Side-chain replacements in a nanobody against a FAS1 domain-containing protein

A phenylalanine on one strand of the target, a FAS1 domain-containing protein from Brassicaceae, drew several nanobody side chains around it in the starting model. All structures and outcomes described here were computed, not measured in experiments.

Target sequence: MISGDSFEDWSEAFLTTNDEVNGLSLTSTLFLPKTSVAGINATSRLVASYHIVPQCLNFSDISLMQPLSRLPTLLNGNSIVITNNSASDFTLDGVLISEPDLFVSPSIVIHRIASPFNFSHYGGDCRKCP

Starting nanobody: QVQLVESGGGLVQAGGSLRLSCAASGNTGFIRITGWYRQTPGSQRELVATIVLVKGEEAGNTNYVDSVKGRFTISGDNAKNTVYLQMSSLKPEDTAVYYCNLDALELFNLREYDYWGQGTQVTVSS

Predicted complex (target, then binder):
């Protein structure tokens, strides 16, 4: 068994069987970018954590939020910001939700986004920076 | 690596039914977008139906092109890594080579894999 690429194992434990990381009973929203952008691998866990909100939010839930509202992520101290809430051009951190509601279930909601979020540029709601 | 094997094609009279299968071997990733496409000679492949499956979830989200809505049903069996296309009320216009495509996404490395089957012929006689 190859153990060096266990990011898939971590995500499976998080999403399917073990809620220790979530703390909120395995419900989450995943924002998955198109993979046309290579090179996200070096800090994949931090990047992935910023793409997960520990609450199920389908598009109709998100579409009711006002601009500048924030969605807390699994990357502690960092949240995604609603930057445009128009029905045809809904953006988070300046990134378009390209395929809303790609997958919807009671335990997980998945939206496709046009490009990866960059928490270095947008994750500026740190209430207490280290 | 993933290999996709289509089966279930053949010759059928108009109004008949066929069930296509797309079996995947190997590790198919955490999020799997499986599509059926079809192609006639001289044309580009066109999408017919898609299903999005997530490991650990029973149900998938499905979408269809208008020309097959109500006649075709796509479904998945996560335990067998197999996706089906049930085709009913078949018309001569449905004659084509049907291909399955798997677009598999690994969650935390954001790596996407794009696999195609070899195709299976469906011929609907009038």
């Amino acid at each position: 068994m190859i153990s060096g690429d266990s990011f898939e194992d971590w995500s499976e434990a998080f999403l399917t069987t073990n809620d220790e990381v979530n703390g909120l009973s395995l419900t989450s929203t995943l924002f998955l970018p198109k993979t046309s952008v290579a090179g996200i691998n070096a800090t994949s866990r931090l990047v992935a954590s910023y793409h997960i909100v520990p609450q199920c939010l389908n598009f109709s839930d998100i579409s009711l939020m006002q601009p500048l509202s924030r969605l807390p992520t699994l990357l502690n101290g960092n949240s995604i910001v609603i930057t445009n809430n128009s029905a045809s051009d809904f953006t988070l951190d300046g990134v378009l939700i390209s395929e809303p509601d790609l997958f919807v279930s009671p335990s997980i909601v998945i939206h496709r986004i046009a490009s990866p979020f960059n928490f270095s540029h947008y994750g500026g709601d740190c209430r207490k920076c280290p | 690596q993933v290999q996709l094997v289509e089966s279930g094609g053949g010759l059928v009279q108009a109004g008949g039914s066929l069930r296509l299968s797309c079996a995947a071997s190997g590790n198919t990733g955490f999020i799997r977008i499986t599509g059926w496409y079809r192609q006639t000679p001289g044309s580009q492949r066109e999408l017919v139906a898609t299903i999005v499956l997530v490991k650990g979830e029973e149900a998938g989200n499905t979408n269809y092109v208008d020309s097959v809505k109500g006649r075709f049903t796509i479904s998945g069996d996560n335990a067998k890594n197999t996706v089906y296309l049930q085709m009913s009320s078949l018309k001569p216009e449905d004659t084509a080579v049907y291909y399955c495509n798997l677009d598999a996404l690994e969650l935390f490395n954001l790596r996407e894999y794009d696999y195609w089957g070899q195709g299976t012929q469906v011929t609907v006689s009038s």

Numbering is sequential along each chain, with no antibody scheme applied. Binder Val52, Val54 and Glu57 in CDR2 and framework Asn61 all lay against that residue, target Phe103. Each round made two replacements in the binder and was compared with the parent, the best design up to that point.

Round 1. Lys55Tyr altered a CDR2 residue with no stable contact, and Leu107Tyr a CDR3 residue that grazed target Ser11 and Leu30. After these replacements, the binder was predicted to bind more loosely. No reliable pose emerged, so the contacts offered no explanation, and the parent was kept.

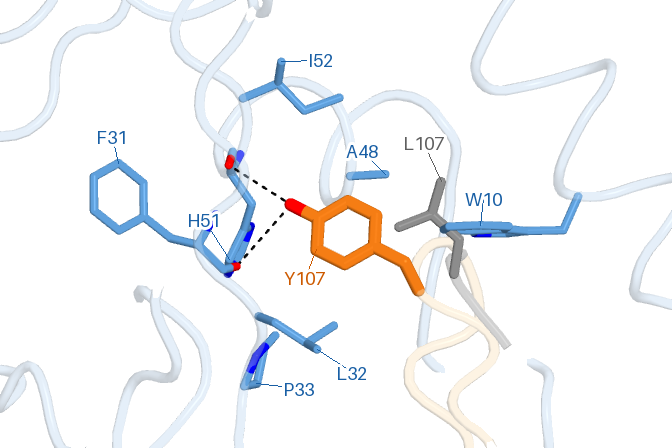
Leu107Tyr near target Trp10, Leu32 and Pro33, with the old side chain gray, the new one orange and target residues blue. Only one of the repeated predictions is pictured each time, with dashes for its possible hydrogen bonds; the description keeps to bonds found in a majority of the models.

Round 2. Gly56Ala changed a CDR2 residue without a regular partner, while Leu110Ile changed a CDR3 residue resting on target Pro33. The modelled variant was seemingly a weaker binder and was dropped. Its placement was uncertain; lost glycine flexibility or the different branching of isoleucine could have been responsible.

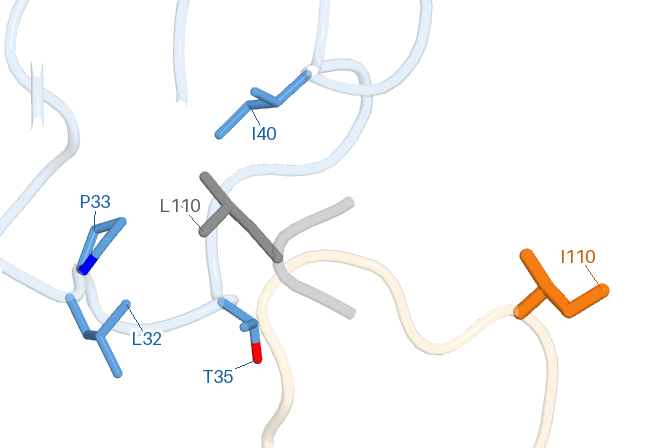
Leu110Ile, overlaid on the parent's pose, near target Leu32, Pro33 and Thr35.

Round 3. Val52Ser replaced a side chain packed against target Leu102 and Phe103, and Asn109Thr a CDR3 residue that brushed target Ser44. In their presence, predicted binding was greatly diminished, and the parent remained. The variant could not be placed with confidence. A small polar serine plausibly covered the hydrophobic pair poorly.

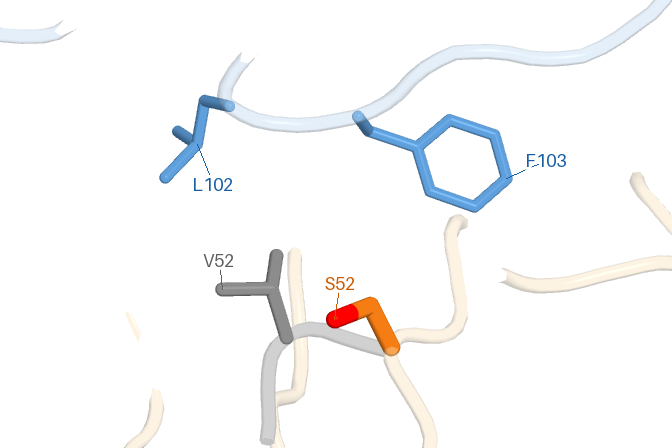
Val52Ser beside target Leu102 and Phe103.

Round 4. Glu57Gly removed a side chain that lay on target Phe103 and Ile108 and hydrogen-bonded to target Ser105 and Ser107. Leu107Ile accompanied it, at the position near target Ser11 and Leu30. The binder was then expected to bind more loosely and was discarded. No dependable pose was found, but glycine could supply neither the packing nor the side-chain hydrogen bonds of glutamate.

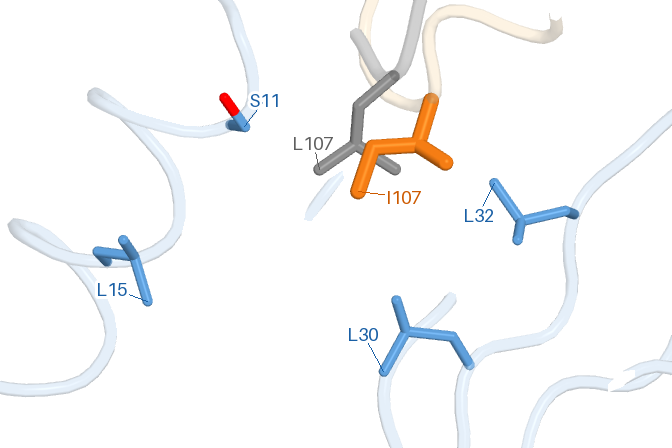
Leu107Ile near target Ser11, Leu15, Leu30 and Leu32.

Round 5. Phe30Asn replaced a CDR1 ring lying on target Leu15, and Asn109Thr again altered the light contact with target Ser44. The modelled variant appeared to be a weaker binder, leaving the parent in place. Its pose was unresolved, though asparagine would be a poor partner for leucine.

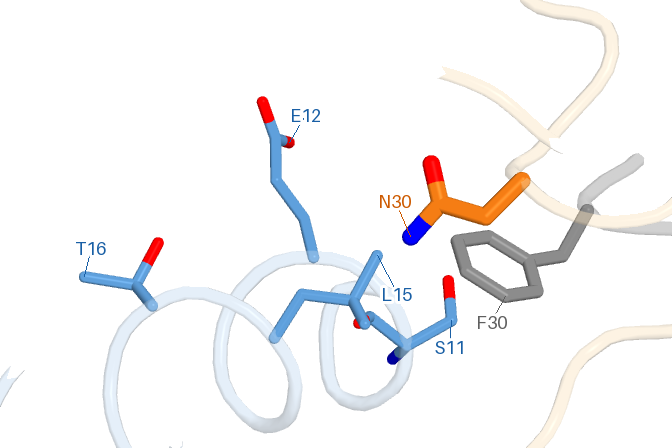
Phe30Asn near target Ser11, Glu12, Leu15 and Thr16.

Round 6. Thr28Pro changed a CDR1 residue with no lasting contact, and Phe108Tyr added a hydroxyl to a CDR3 ring that lay on target Phe7. With both present, predicted binding was enhanced, and the variant became the parent. The pose shifted, bringing Tyr108 against target Arg45, while Pro28 still had no steady partner. Tyrosine may have suited this more polar setting, and proline may have stiffened CDR1.

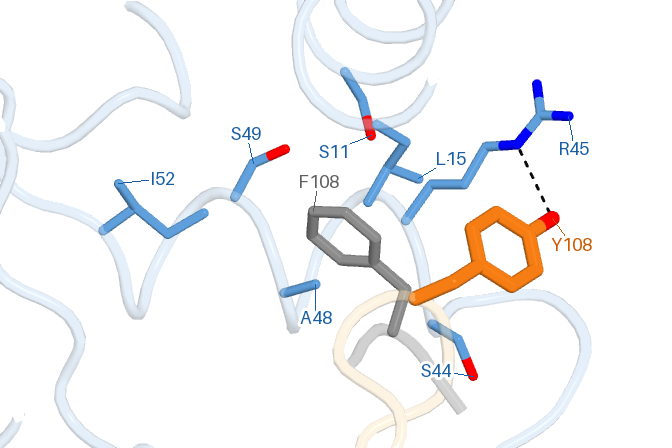
Phe108Tyr near target Ser44, Arg45 and Ala48.

Round 7. Gly56Ser altered the CDR2 glycine, which still lacked a stable contact, and Tyr108Phe took the hydroxyl off the ring against target Arg45. After these replacements, the binder was predicted to bind far more loosely, and neither was kept. No credible pose remained. This fitted a role for the hydroxyl, but replacing Gly56 had also accompanied a loss in round 2.

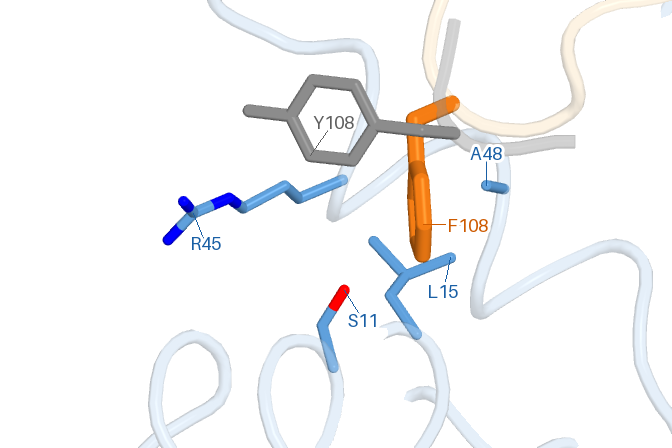
Tyr108Phe, overlaid on the parent's pose, near target Leu15, Arg45 and Ala48.

Round 8. Ile31Val shortened a CDR1 side chain packed on target Leu32 and Ile110, and Arg111Gln neutralized a CDR3 residue that skimmed target Thr35, Ala38 and Ile40. The modelled variant was seemingly a stronger binder and became the parent. Val31 retained both partners, and Gln111 still grazed target Thr35 and Ile40. These small differences did not explain the gain.

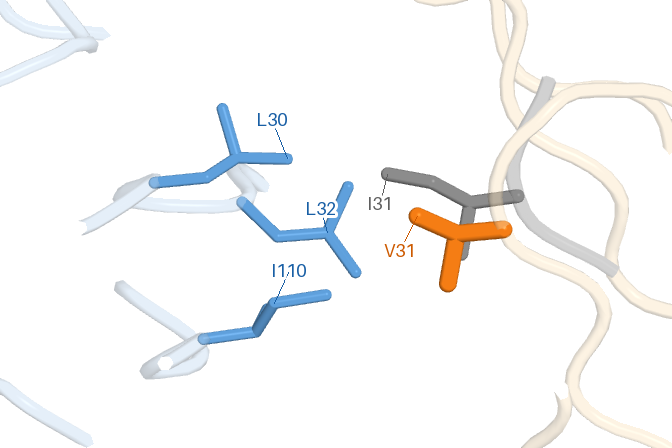
Ile31Val beside target Leu30, Leu32 and Ile110.

Round 9. Leu53Gln changed a CDR2 residue with no consistent contact, and Leu105Phe enlarged a CDR3 side chain on target Leu32. In their presence, computed binding was enhanced, and both were carried forward. Gln53 brushed target Phe103, and Phe105 stayed on target Leu32. Binder Leu107 gained packing on target Gly23, and binder Glu112 a hydrogen bond to the backbone of target Ser36, suggesting that CDR3 had seated more closely.

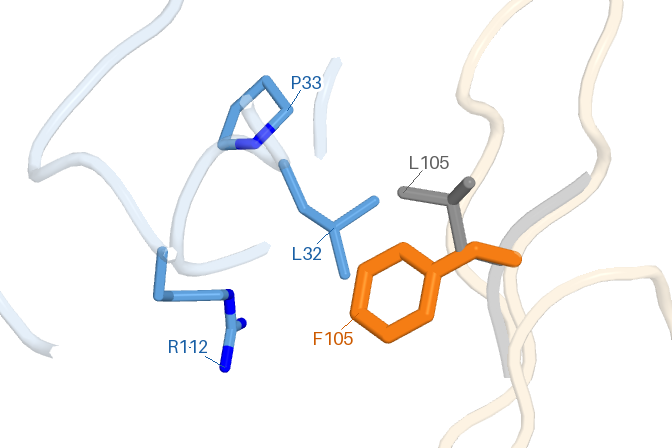
Leu105Phe near target Leu32, Pro33 and Arg112.

Round 10. Ala59Leu enlarged a CDR2 residue at the edge of target Phe103, and Leu107Arg replaced a side chain now packed on target Phe14, Gly23 and Leu24. The binder was predicted to hold more loosely afterwards, so the parent stood. Leu59 added no packing, Arg107 only grazed target Asp19 and Leu24, and binder Val31, Tyr108 and Leu110 each lost a contact. A charged group probably suited this nonpolar patch poorly.

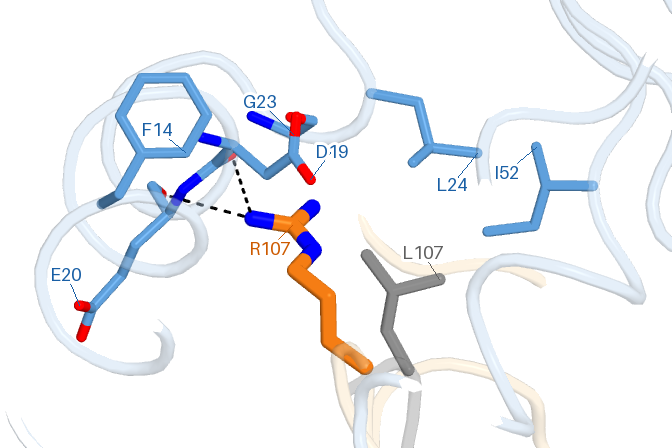
Leu107Arg near target Phe14, Asp19, Gly23 and Leu24.

Round 11. Tyr108Trp replaced a ring that by now touched target Phe14, Thr17, Asp19, Glu20 and Arg45 and hydrogen-bonded to the Asp19 backbone. Leu110Arg replaced a side chain on target Pro33, Ala48 and His51. The modelled variant seemed a weaker binder and was set aside. Trp108 reached target Ala48 and Ile52 but lacked the hydrogen bond, while Arg110 lay on target Val47 and Ala48, away from Pro33 and His51. Either loss could have outweighed the new packing.

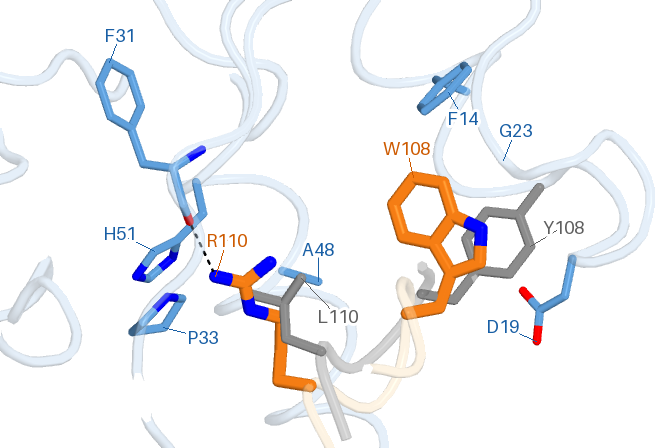
Tyr108Trp and Leu110Arg near target Phe14, Asp19, Pro33, Ala48 and His51.

Round 12. Phe30Val removed a ring now resting on target Gly23, Leu24 and Ile108, and Leu110Asp put a charge at the position contacting target Pro33, Ala48 and His51. With these replacements, predicted binding was sharply diminished, and the parent was retained. The pose moved, leaving Val30 only glancing off target Phe7 and Asp110 off target Thr35. Two hydrophobic anchors had apparently been lost together.

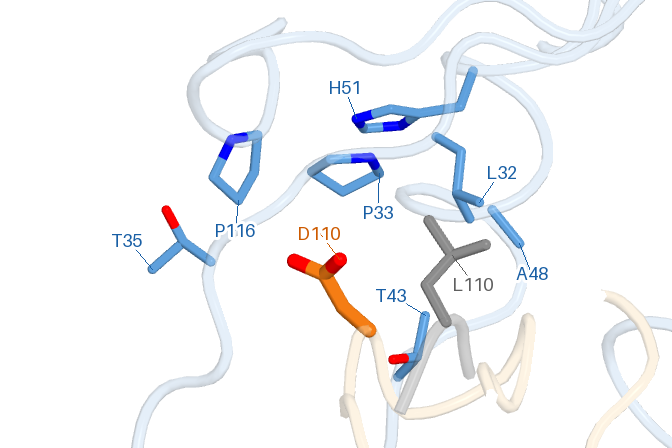
Leu110Asp near target Pro33, Thr35, Ala48 and His51.

Round 13. Val31Leu lengthened the side chain on target Leu32 and Ile110. Glu112Tyr replaced a CDR3 residue that formed a salt bridge with target Arg112 and hydrogen bonds to the backbone of target Thr35 and Ser36. The resulting binder was expected to bind more loosely and was not kept. Leu31 made only light contacts. Tyr112 packed on target Lys34 and Thr35 and hydrogen-bonded to nearby backbone, but this probably did not repay the lost salt bridge and the departure of binder Leu110 from target Pro33 and His51.

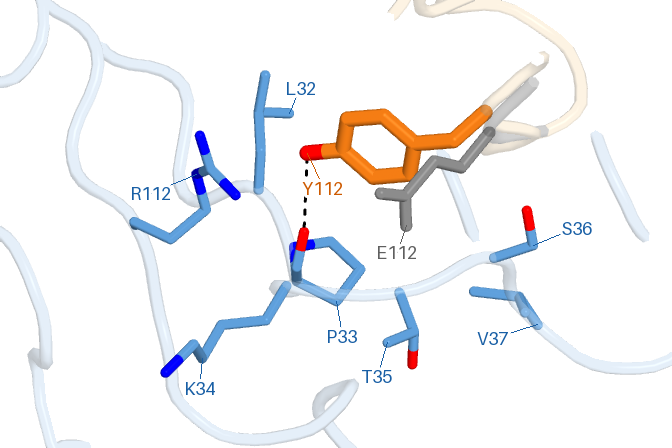
Glu112Tyr near target Lys34, Thr35, Ser36 and Arg112.

Round 14. Val52Leu enlarged the residue on target Leu102 and Phe103, and Tyr108His shrank the ring spanning target Phe14, Asp19 and Arg45. The modelled variant was apparently a weaker binder, and the parent was unchanged. Leu52 kept both partners, whereas His108 merely brushed target Ser44, Arg45 and Ala48. The lost tyrosine contacts were the likelier cause.

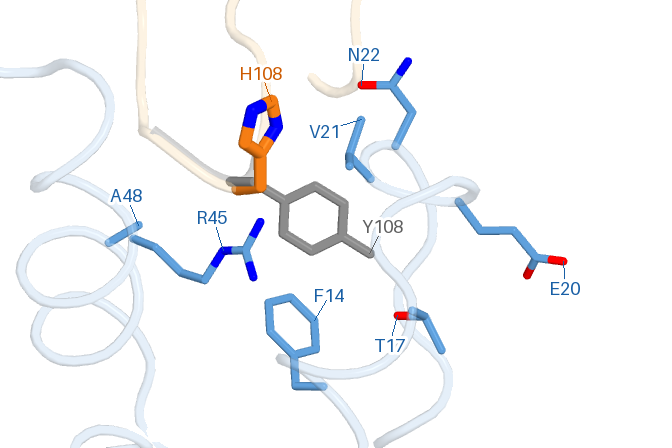
Tyr108His near target Phe14, Thr17, Glu20 and Arg45.

Round 15. Phe30Leu replaced the ring on target Gly23, Leu24 and Ile108, and Val52Lys introduced a charge against target Leu102 and Phe103. In their presence, computed binding was greatly diminished, and the variant was dropped. No trustworthy pose was obtained. Burying lysine would be costly, and leucine may have covered less surface than phenylalanine.

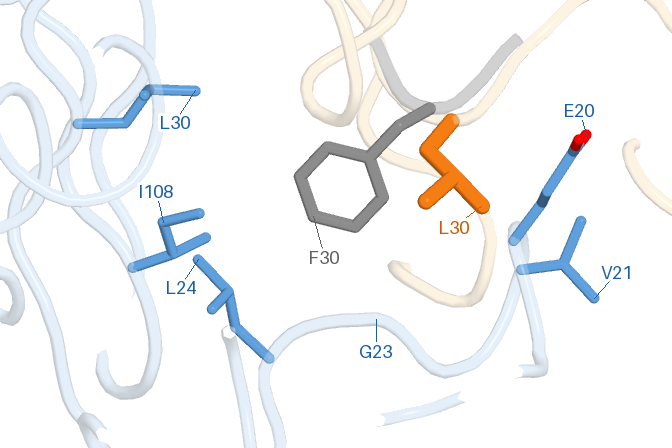
Phe30Leu, overlaid on the parent's pose, near target Gly23, Leu24 and Ile108.

The best design came from round 9 and carried Thr28Pro, Ile31Val, Leu53Gln, Leu105Phe and Phe108Tyr, together with Arg111Gln. It had a confidently modelled interface and was predicted to bind far better than the start.

Final nanobody: QVQLVESGGGLVQAGGSLRLSCAASGNPGFVRITGWYRQTPGSQRELVATIVQVKGEEAGNTNYVDSVKGRFTISGDNAKNTVYLQMSSLKPEDTAVYYCNLDAFELYNLQEYDYWGQGTQVTVSS

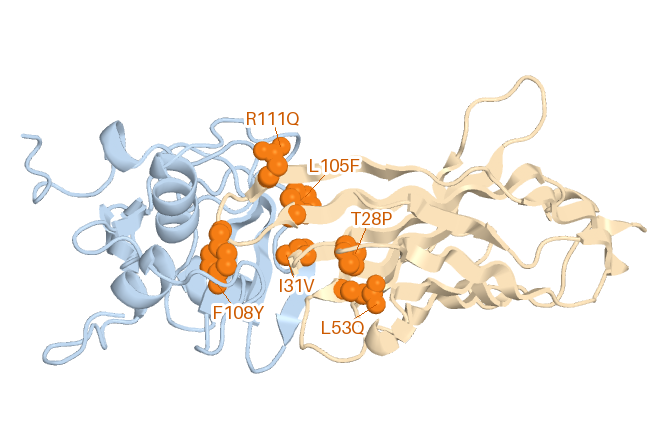
The final complex, with the target pale blue, the binder pale orange and side chains that differ from the start as orange spheres.

Because replacements came in pairs, preferences at single positions remained inferences. The predictions favored hydrophobic cover of the target's strands: binder Val52 and Val54 on Phe103, Val31 and Phe105 on Leu32, and Phe30 on Ile108 and the neighboring Gly23–Leu24 loop. They also favored leucine at binder 107 against target Phe14 and Leu24, and at binder 110 against target Pro33, Ala48 and His51.

The preferred polar contacts were binder Tyr108 bonded to the backbone of target Asp19, Glu112 paired with target Arg112, Glu57 bonded to target Ser105 and Ser107, and Asn61 bonded to the backbone of target Leu102. The predictions argued against charged or small polar side chains at binder 30, 52, 107 and 110, against other rings in place of Tyr108, and, more tentatively, against replacing Gly56.